Student: An arginine on one of the target's helices sits beside a patch of hydrophobic side chains, which runs onto neighboring strands bearing glutamates. The protein is large ribosomal subunit protein uL30 from Acidimicrobiales, and the binder is a nanobody, numbered sequentially along its chain.

Target: MTPARSRSGASADAQAALRVTQVRSSASTKPKHRGTLRALGLRGVGRSRVLPDRPDVRGMIARVPHLVEVTEASAEELASEREKIEAVRATHRAAERRATTPGGTT

Starting nanobody: QVQLQESGGGLVQAGGSLRLSCAASGSISSGAFMGWYRQAPGKQREFVAISFLSVADYAGSVKGRFTISRDNAKNTVYLQMNSLEPEDTAVYYCNVQQGGVQYWGQGTQVTVSA

A model of the two together, with the target as the first chain:
Amino acid sequence: MTPARSRSGASADAQAALRVTQVRSSASTKPKHRGTLRALGLRGVGRSRVLPDRPDVRGMIARVPHLVEVTEASAEELASEREKIEAVRATHRAAERRATTPGGTT
Amino acid sequence: QVQLQESGGGLVQAGGSLRLSCAASGSISSGAFMGWYRQAPGKQREFVAISFLSVADYAGSVKGRFTISRDNAKNTVYLQMNSLEPEDTAVYYCNVQQGGVQYWGQGTQVTVSA
Repeated sequence: MTPARSRSGASADAQAALRVTQVRSSASTKPKHRGTLRALGLRGVGRSRVLPDRPDVRGMIARVPHLVEVTEASAEELASEREKIEAVRATHRAAERRATTPGGTT
Repeated sequence: QVQLQESGGGLVQAGGSLRLSCAASGSISSGAFMGWYRQAPGKQREFVAISFLSVADYAGSVKGRFTISRDNAKNTVYLQMNSLEPEDTAVYYCNVQQGGVQYWGQGTQVTVSA
């Protein structure tokens, strides 16, 4: 009997996600606002990220309403965004290993 | 342009409740930030609550006592204020942020007597 397991799994996958887009430059803003944008993964005007709808993410967005816009995103879009980020990281690690181990394996 | 009209302020005894309303004119998206700030005499304006999409966030001093809600069909945001304390006395301002532009209401006075 596992009634708690089925509720937990469905709830986690069904959570709404947030698409956050930077609409104003951070160049003349306070360091804390630039830090918040970095934590959200925003790297310039017109750039966006898909983030989970969690209290820490909501709090970060609420600190920079003058710099960002927010729209709804799906859990599928969030998963797709995470896959893209991991694929880029994996490619970077592979290139780094080639650059640092010219003899190959030992 | 967005114009904001607040209502619902007034005088209430400590422990009482008030509900503020802010009706916005013009086109407001569901992703627009709609919220409430307040300013007591001699103090800086401070954040109270903000709503965007189906999400709400609050200042720590009001969490559990105040509830922001939103009716997108009426372009209206509400602030339900329960368990009011004298320290909640202030002018309450409605704020809308959309497309990087801020809009402010004229404010509504809330006074909580001991």

Tutor: That arginine is Arg58. All the structures and binding changes here are computed, not measured. Each variant is compared with the template, the best design so far.

Student: Take leucine in place of the binder's Phe33, with arginine in place of Gly99. Phe33, in CDR1, covers target Ile61, Pro65, Val68 and Val70, while Gly99, in CDR3, hydrogen-bonds through its backbone to target Glu69. What happens?

Tutor: The calculation strongly disfavors the pair and finds no reliable binding arrangement. Leucine may underfill the patch, or arginine may crowd CDR3; the effects cannot be separated.

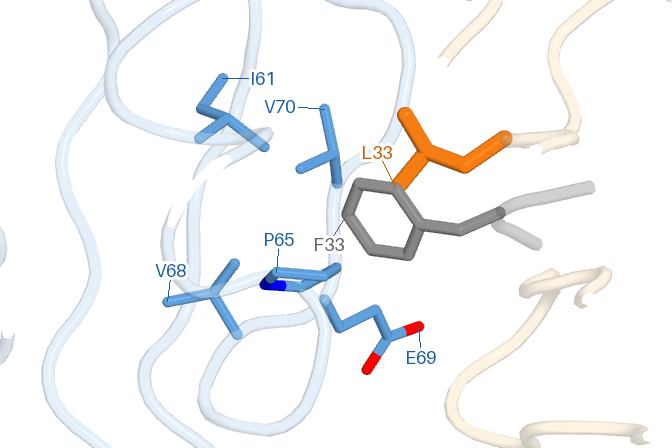
Leucine in place of Phe33 near target Ile61, Pro65, Val68 and Val70, with the old side chain gray, the new one orange and target residues blue. Each close-up shows one of several predicted models, with close polar atoms joined by dashes; the text counts only contacts that most of the models share.

Student: What about threonine in place of Leu53, the CDR2 residue lying against target Val70, Thr71 and Glu72?

Tutor: A much weaker binder is expected, again without a dependable pose. The shorter, more polar threonine probably leaves that strand uncovered.

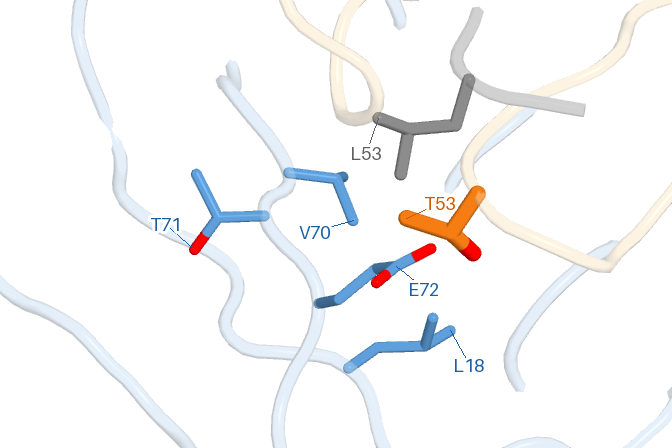
Threonine in place of Leu53, with target Leu18, Val70, Thr71 and Glu72.

Student: And alanine in place of Val55, which rests on target Arg58 from CDR2?

Tutor: This is favored by the calculation and becomes the template. Alanine still touches Arg58, while binder Ile50 gains target Ala62 and binder Ser54 hydrogen-bonds to target Gln15. A smaller side chain may let the loop settle closer.

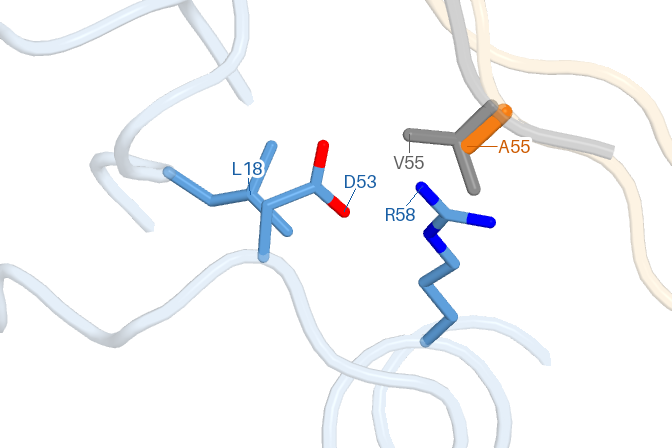
Alanine in place of Val55, with target Leu18, Asp53 and Arg58.

Student: Suppose we combine threonine in place of Leu53, on the target strand, with aspartate in place of Ser54, the partner of Gln15.

Tutor: That is heavily disfavored. The nanobody shifts, Thr53 hydrogen-bonds to Arg58 and Asp54 forms a salt bridge with it, but CDR3 loses links to target Pro65, His66 and Glu69. The new polar bonds apparently cannot repay those losses and the missing leucine.

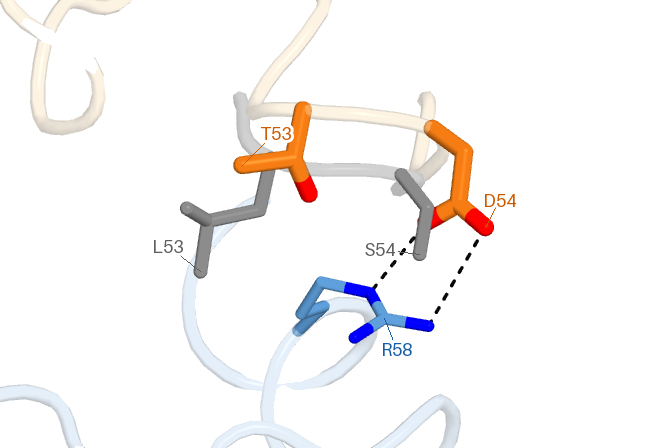
Threonine in place of Leu53 and aspartate in place of Ser54 near target Arg58, with the old binder laid onto the new pose.

Student: How does proline in place of Gly99 fare, given that glycine's backbone bond to Glu69?

Tutor: It is expected to be a weaker binder. Proline meets target Val23 instead, and binder Gly100 loses its backbone bond to target Arg24. Proline has no amide hydrogen and restricts the backbone, which may suit this arrangement of CDR3 poorly.

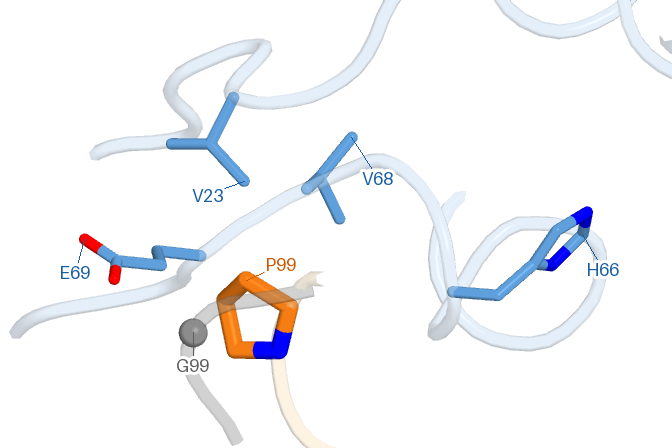
Proline in place of Gly99, with target Val23, His66, Val68 and Glu69.

Student: What about leucine in place of Gly31, a CDR1 residue that only grazes target Val70, together with threonine in place of Leu53, on the strand?

Tutor: The calculation favors this pair, so both substitutions enter the template. The pose shifts, and Leu31 covers target Leu18, Val70, Thr71 and Glu72. Thr53 and Ser54 now hydrogen-bond to Arg58, and the Gln15 bond is gone. Leu31 seems to take over the old leucine's job, which would explain why threonine is now accommodated.

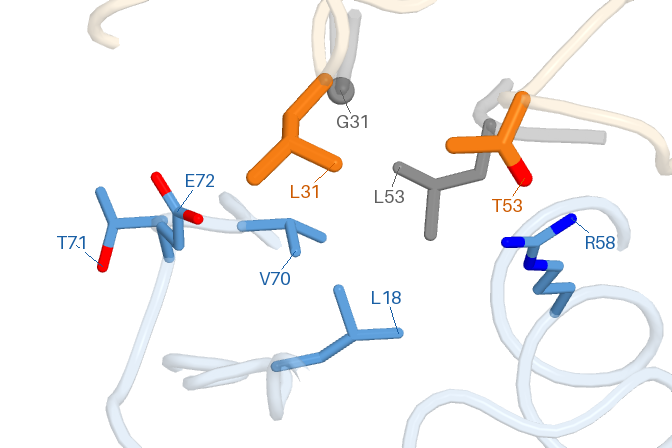
Leucine in place of Gly31 and threonine in place of Leu53 near target Leu18, Arg58, Val70 and Glu72, with the old binder laid onto the new pose.

Student: With Ser54 bonded to Arg58, what does aspartate in place of Ser54 do?

Tutor: Predicted binding is essentially unchanged, and the template keeps serine. A salt bridge replaces the hydrogen bond, perhaps gaining little because charged groups pay to shed their water.

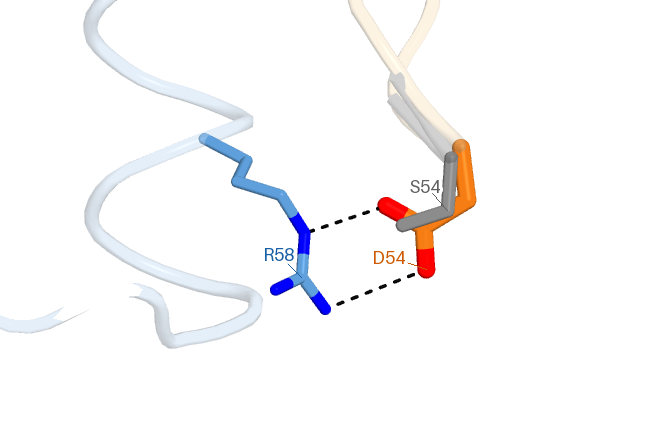
Aspartate in place of Ser54, beside target Arg58.

Student: Consider leucine in place of Ile28 and leucine in place of Phe52. Ile28, in CDR1, has no lasting target contact; Phe52, in CDR2, touches target Leu18, Arg58, Ile61, Ala62 and Val70.

Tutor: This variant is expected to bind far more weakly. Leu28 stays off the target. Leu52 contacts Ile61 and Arg58, with a backbone bond to the latter, but misses Leu18, Ala62 and Val70. Losing the broad ring is the likelier cause, though position 28 could affect loop shape.

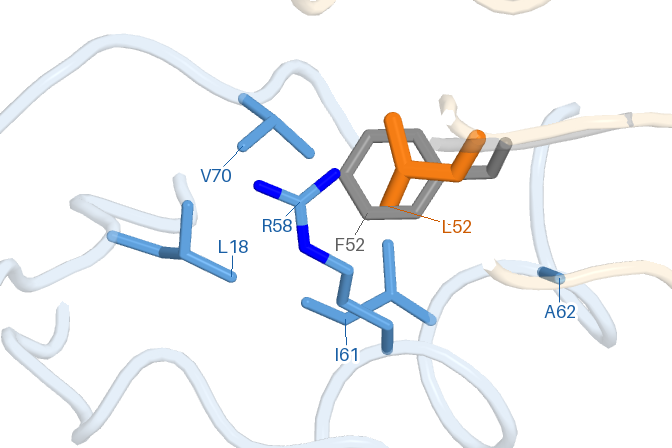
Leucine in place of Phe52, with target Leu18, Arg58, Ile61, Ala62 and Val70.

Student: And isoleucine in place of Phe33 with leucine in place of Phe52, changing both rings on the patch around target Ile61 and Val70?

Tutor: The calculation disfavors that by a wide margin and cannot place the nanobody with confidence. Both replacements are hydrophobic, so size and flatness probably matter too.

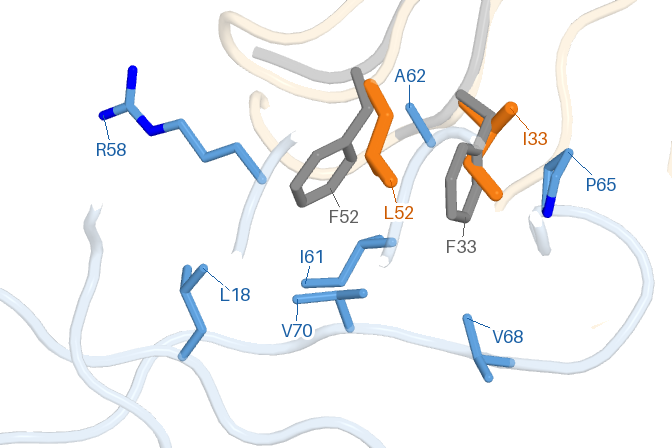
Isoleucine in place of Phe33 and leucine in place of Phe52, laid onto the earlier pose near target Arg58, Ile61, Pro65 and Val70.

Student: What of asparagine in place of Phe52, on that patch, plus serine in place of Gly100, whose backbone now bonds to target Glu69?

Tutor: Expected binding falls sharply, and no trustworthy pose emerges. A small polar amide seems ill suited to the patch, although serine could also disturb CDR3.

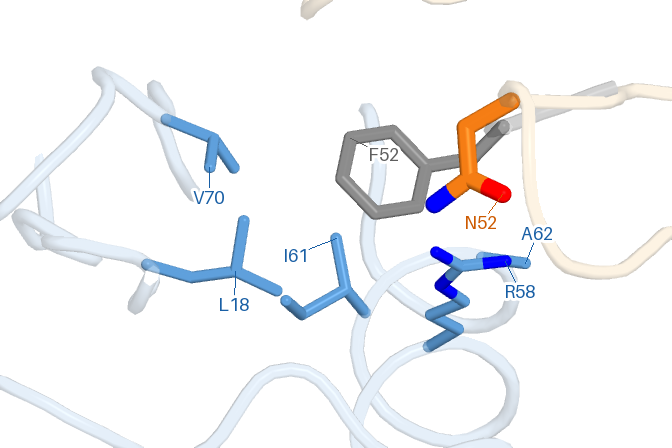
Asparagine in place of Phe52, laid onto the earlier pose near target Leu18, Arg58, Ile61 and Val70.

Student: Take glycine in place of Leu31, which covers Leu18 and the Val70 strand, and leucine in place of Asp57, a CDR2 residue just brushing target Ala62 and Arg63.

Tutor: These are strongly disfavored, leaving the pose uncertain. With no leucine at 31 or 53, the strand is probably bare again. Removing a negative charge near Arg63 may contribute.

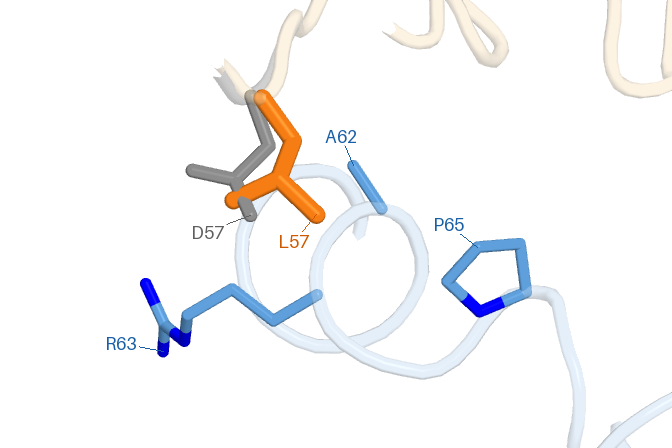
Leucine in place of Asp57, laid onto the earlier pose near target Ala62, Arg63 and Pro65.

Student: How about leucine in place of Phe52, on the patch, with aspartate in place of Thr53, which lies against Arg58 and hydrogen-bonds to it?

Tutor: The result is expected to be a much weaker binder. Leu52 reaches only Arg58 and Ile61, and Asp53 hardly meets Arg58 despite its opposite charge. Binder Phe33 also loses target Val68, and Ser54 its bond to Arg58. Poorer packing is plausible, but neither substitution is isolated.

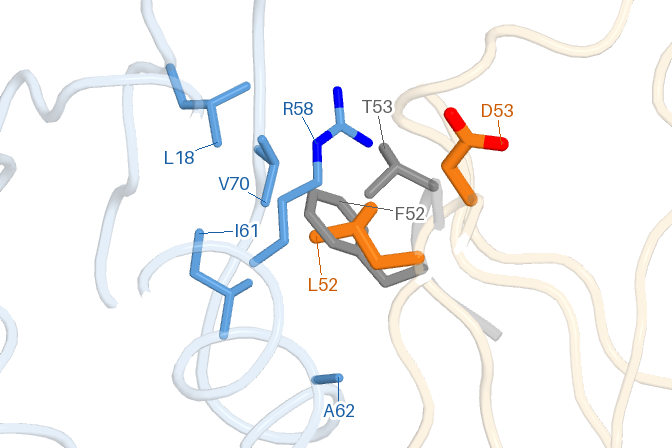
Leucine in place of Phe52 and aspartate in place of Thr53, with target Leu18, Arg58, Ile61 and Val70.

Student: In this template, Gly99 only skims Glu69. What does proline in place of Gly99 do here?

Tutor: It is heavily disfavored by the calculation, with no reliable pose. The slight contact it replaces does not explain that; backbone restriction might.

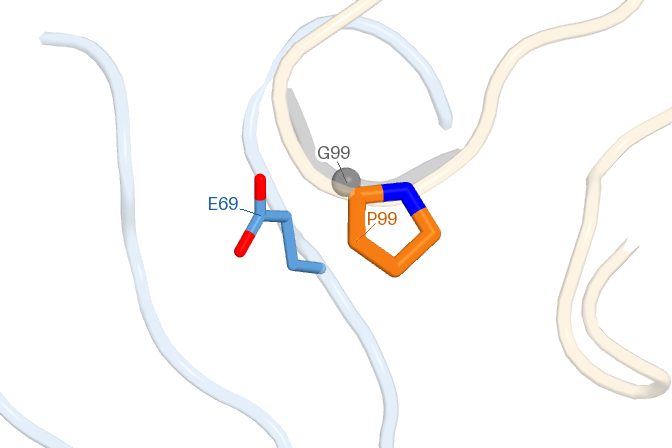
Proline in place of Gly99, laid onto the earlier pose beside target Glu69.

Student: And asparagine in place of Leu31, over Leu18 and the strand, with asparagine in place of Gln97, which lightly touches target Pro65 and His66 from CDR3?

Tutor: Far weaker binding is expected, and the nanobody has no convincing placement. Asparagine approaches leucine in size but is polar, suggesting that position 31 needs hydrophobicity, though Asn97 may share the blame.

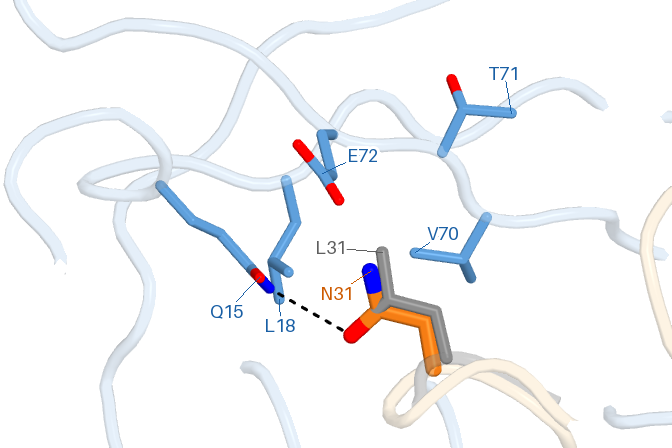
Asparagine in place of Leu31, with target Gln15, Leu18, Val70, Thr71 and Glu72.

Student: What about aspartate in place of Ser54, which bonds to Arg58, together with proline in place of Gly99, at the edge of Glu69?

Tutor: The pair is favored by the calculation and becomes the template. Asp54 makes a salt bridge with Arg58, and Pro99 rests against Glu69. On the same template, aspartate alone is neutral and proline alone strongly disfavored, so the gain belongs to the combination. Perhaps the salt bridge steadies a pose that accommodates proline, but the contacts do not establish this.

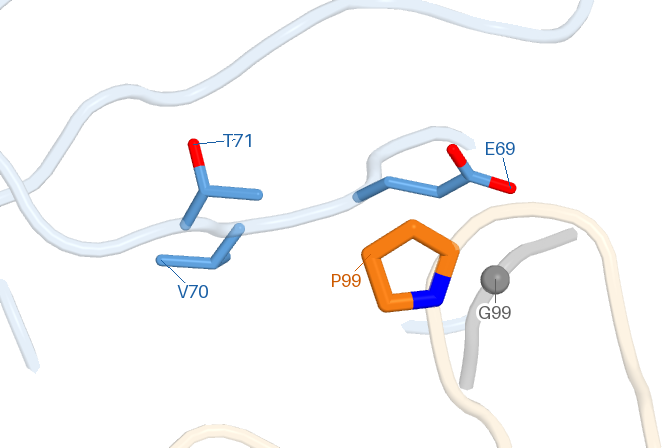
Proline in place of Gly99, with target Glu69, Val70 and Thr71.

Student: Consider tyrosine in place of Phe33, the ring over Ile61, Pro65, Val68 and Val70.

Tutor: That is expected to be a weaker binder. Tyrosine hydrogen-bonds to the backbone of Ile61 and still touches Ile61 and Pro65, but leaves both valines. Binder Leu31 also loses Val70. Satisfying the hydroxyl seems to cost hydrophobic packing.

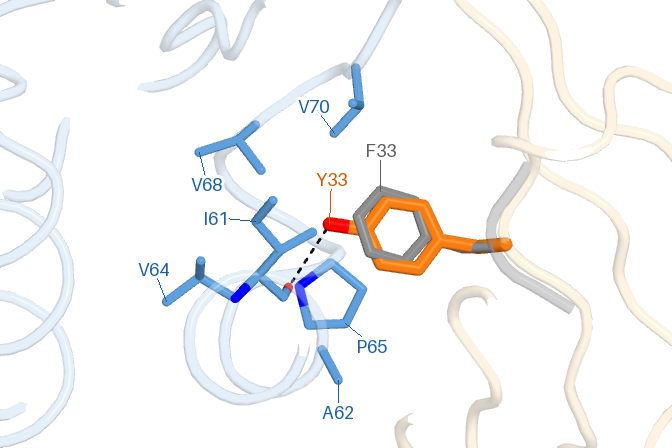
Tyrosine in place of Phe33, with target Ile61, Pro65, Val68 and Val70.

Student: And arginine in place of Gln98, a CDR3 residue scarcely touching Glu69, with glycine in place of Pro99, which lies against it?

Tutor: The calculation disfavors them. Arg98 finds no stable partner, Gly99 only brushes Glu69, and Gly100 loses its backbone bond there. Proline may have been holding the loop in position, although arginine could also unsettle it.

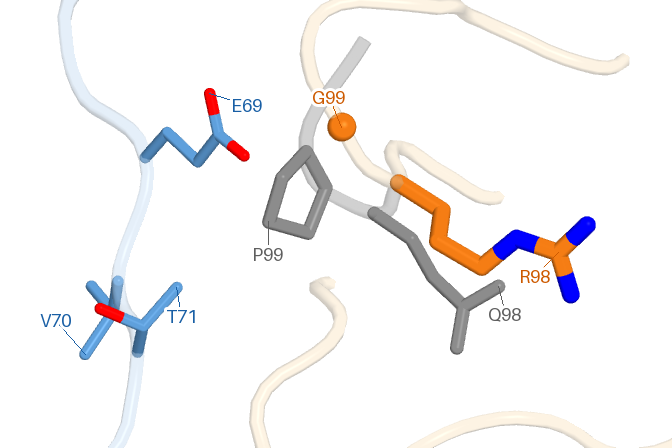
Arginine in place of Gln98 and glycine in place of Pro99, with target Glu69, Val70 and Thr71.

Student: Which design is best overall?

Tutor: The one carrying Leu31, Thr53, Asp54, Ala55 and Pro99. It is expected to be a much stronger binder than the start, with a confidently modelled interface.

Its sequence: QVQLQESGGGLVQAGGSLRLSCAASGSISSLAFMGWYRQAPGKQREFVAISFTDAADYAGSVKGRFTISRDNAKNTVYLQMNSLEPEDTAVYYCNVQQPGVQYWGQGTQVTVSA

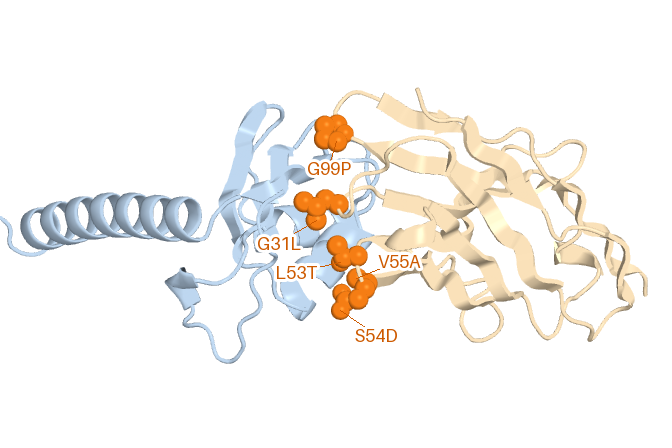
The final complex, with the target pale blue, the binder pale orange and side chains that differ from the start as orange spheres.

Student: So what does this target want from a binder?

Tutor: The predictions favor hydrophobic cover of its Ile61 and Val70 patch, supplied by phenylalanines at binder positions 33 and 52. They also favor a leucine against the strand from Val70 to Glu72, finally provided by position 31. Around target Arg58, they favor a small alanine at 55, threonine at 53 when Leu31 is present, and aspartate at 54 paired with proline at 99. That proline and the Gly100 backbone meet target Glu69.

They argue against shrinking the rings, adding a hydroxyl at 33, uncovering the strand, or introducing Pro99 without Asp54, though much of the evidence comes from paired substitutions. Above all, avoid trading hydrophobic packing for a hydrogen bond or salt bridge.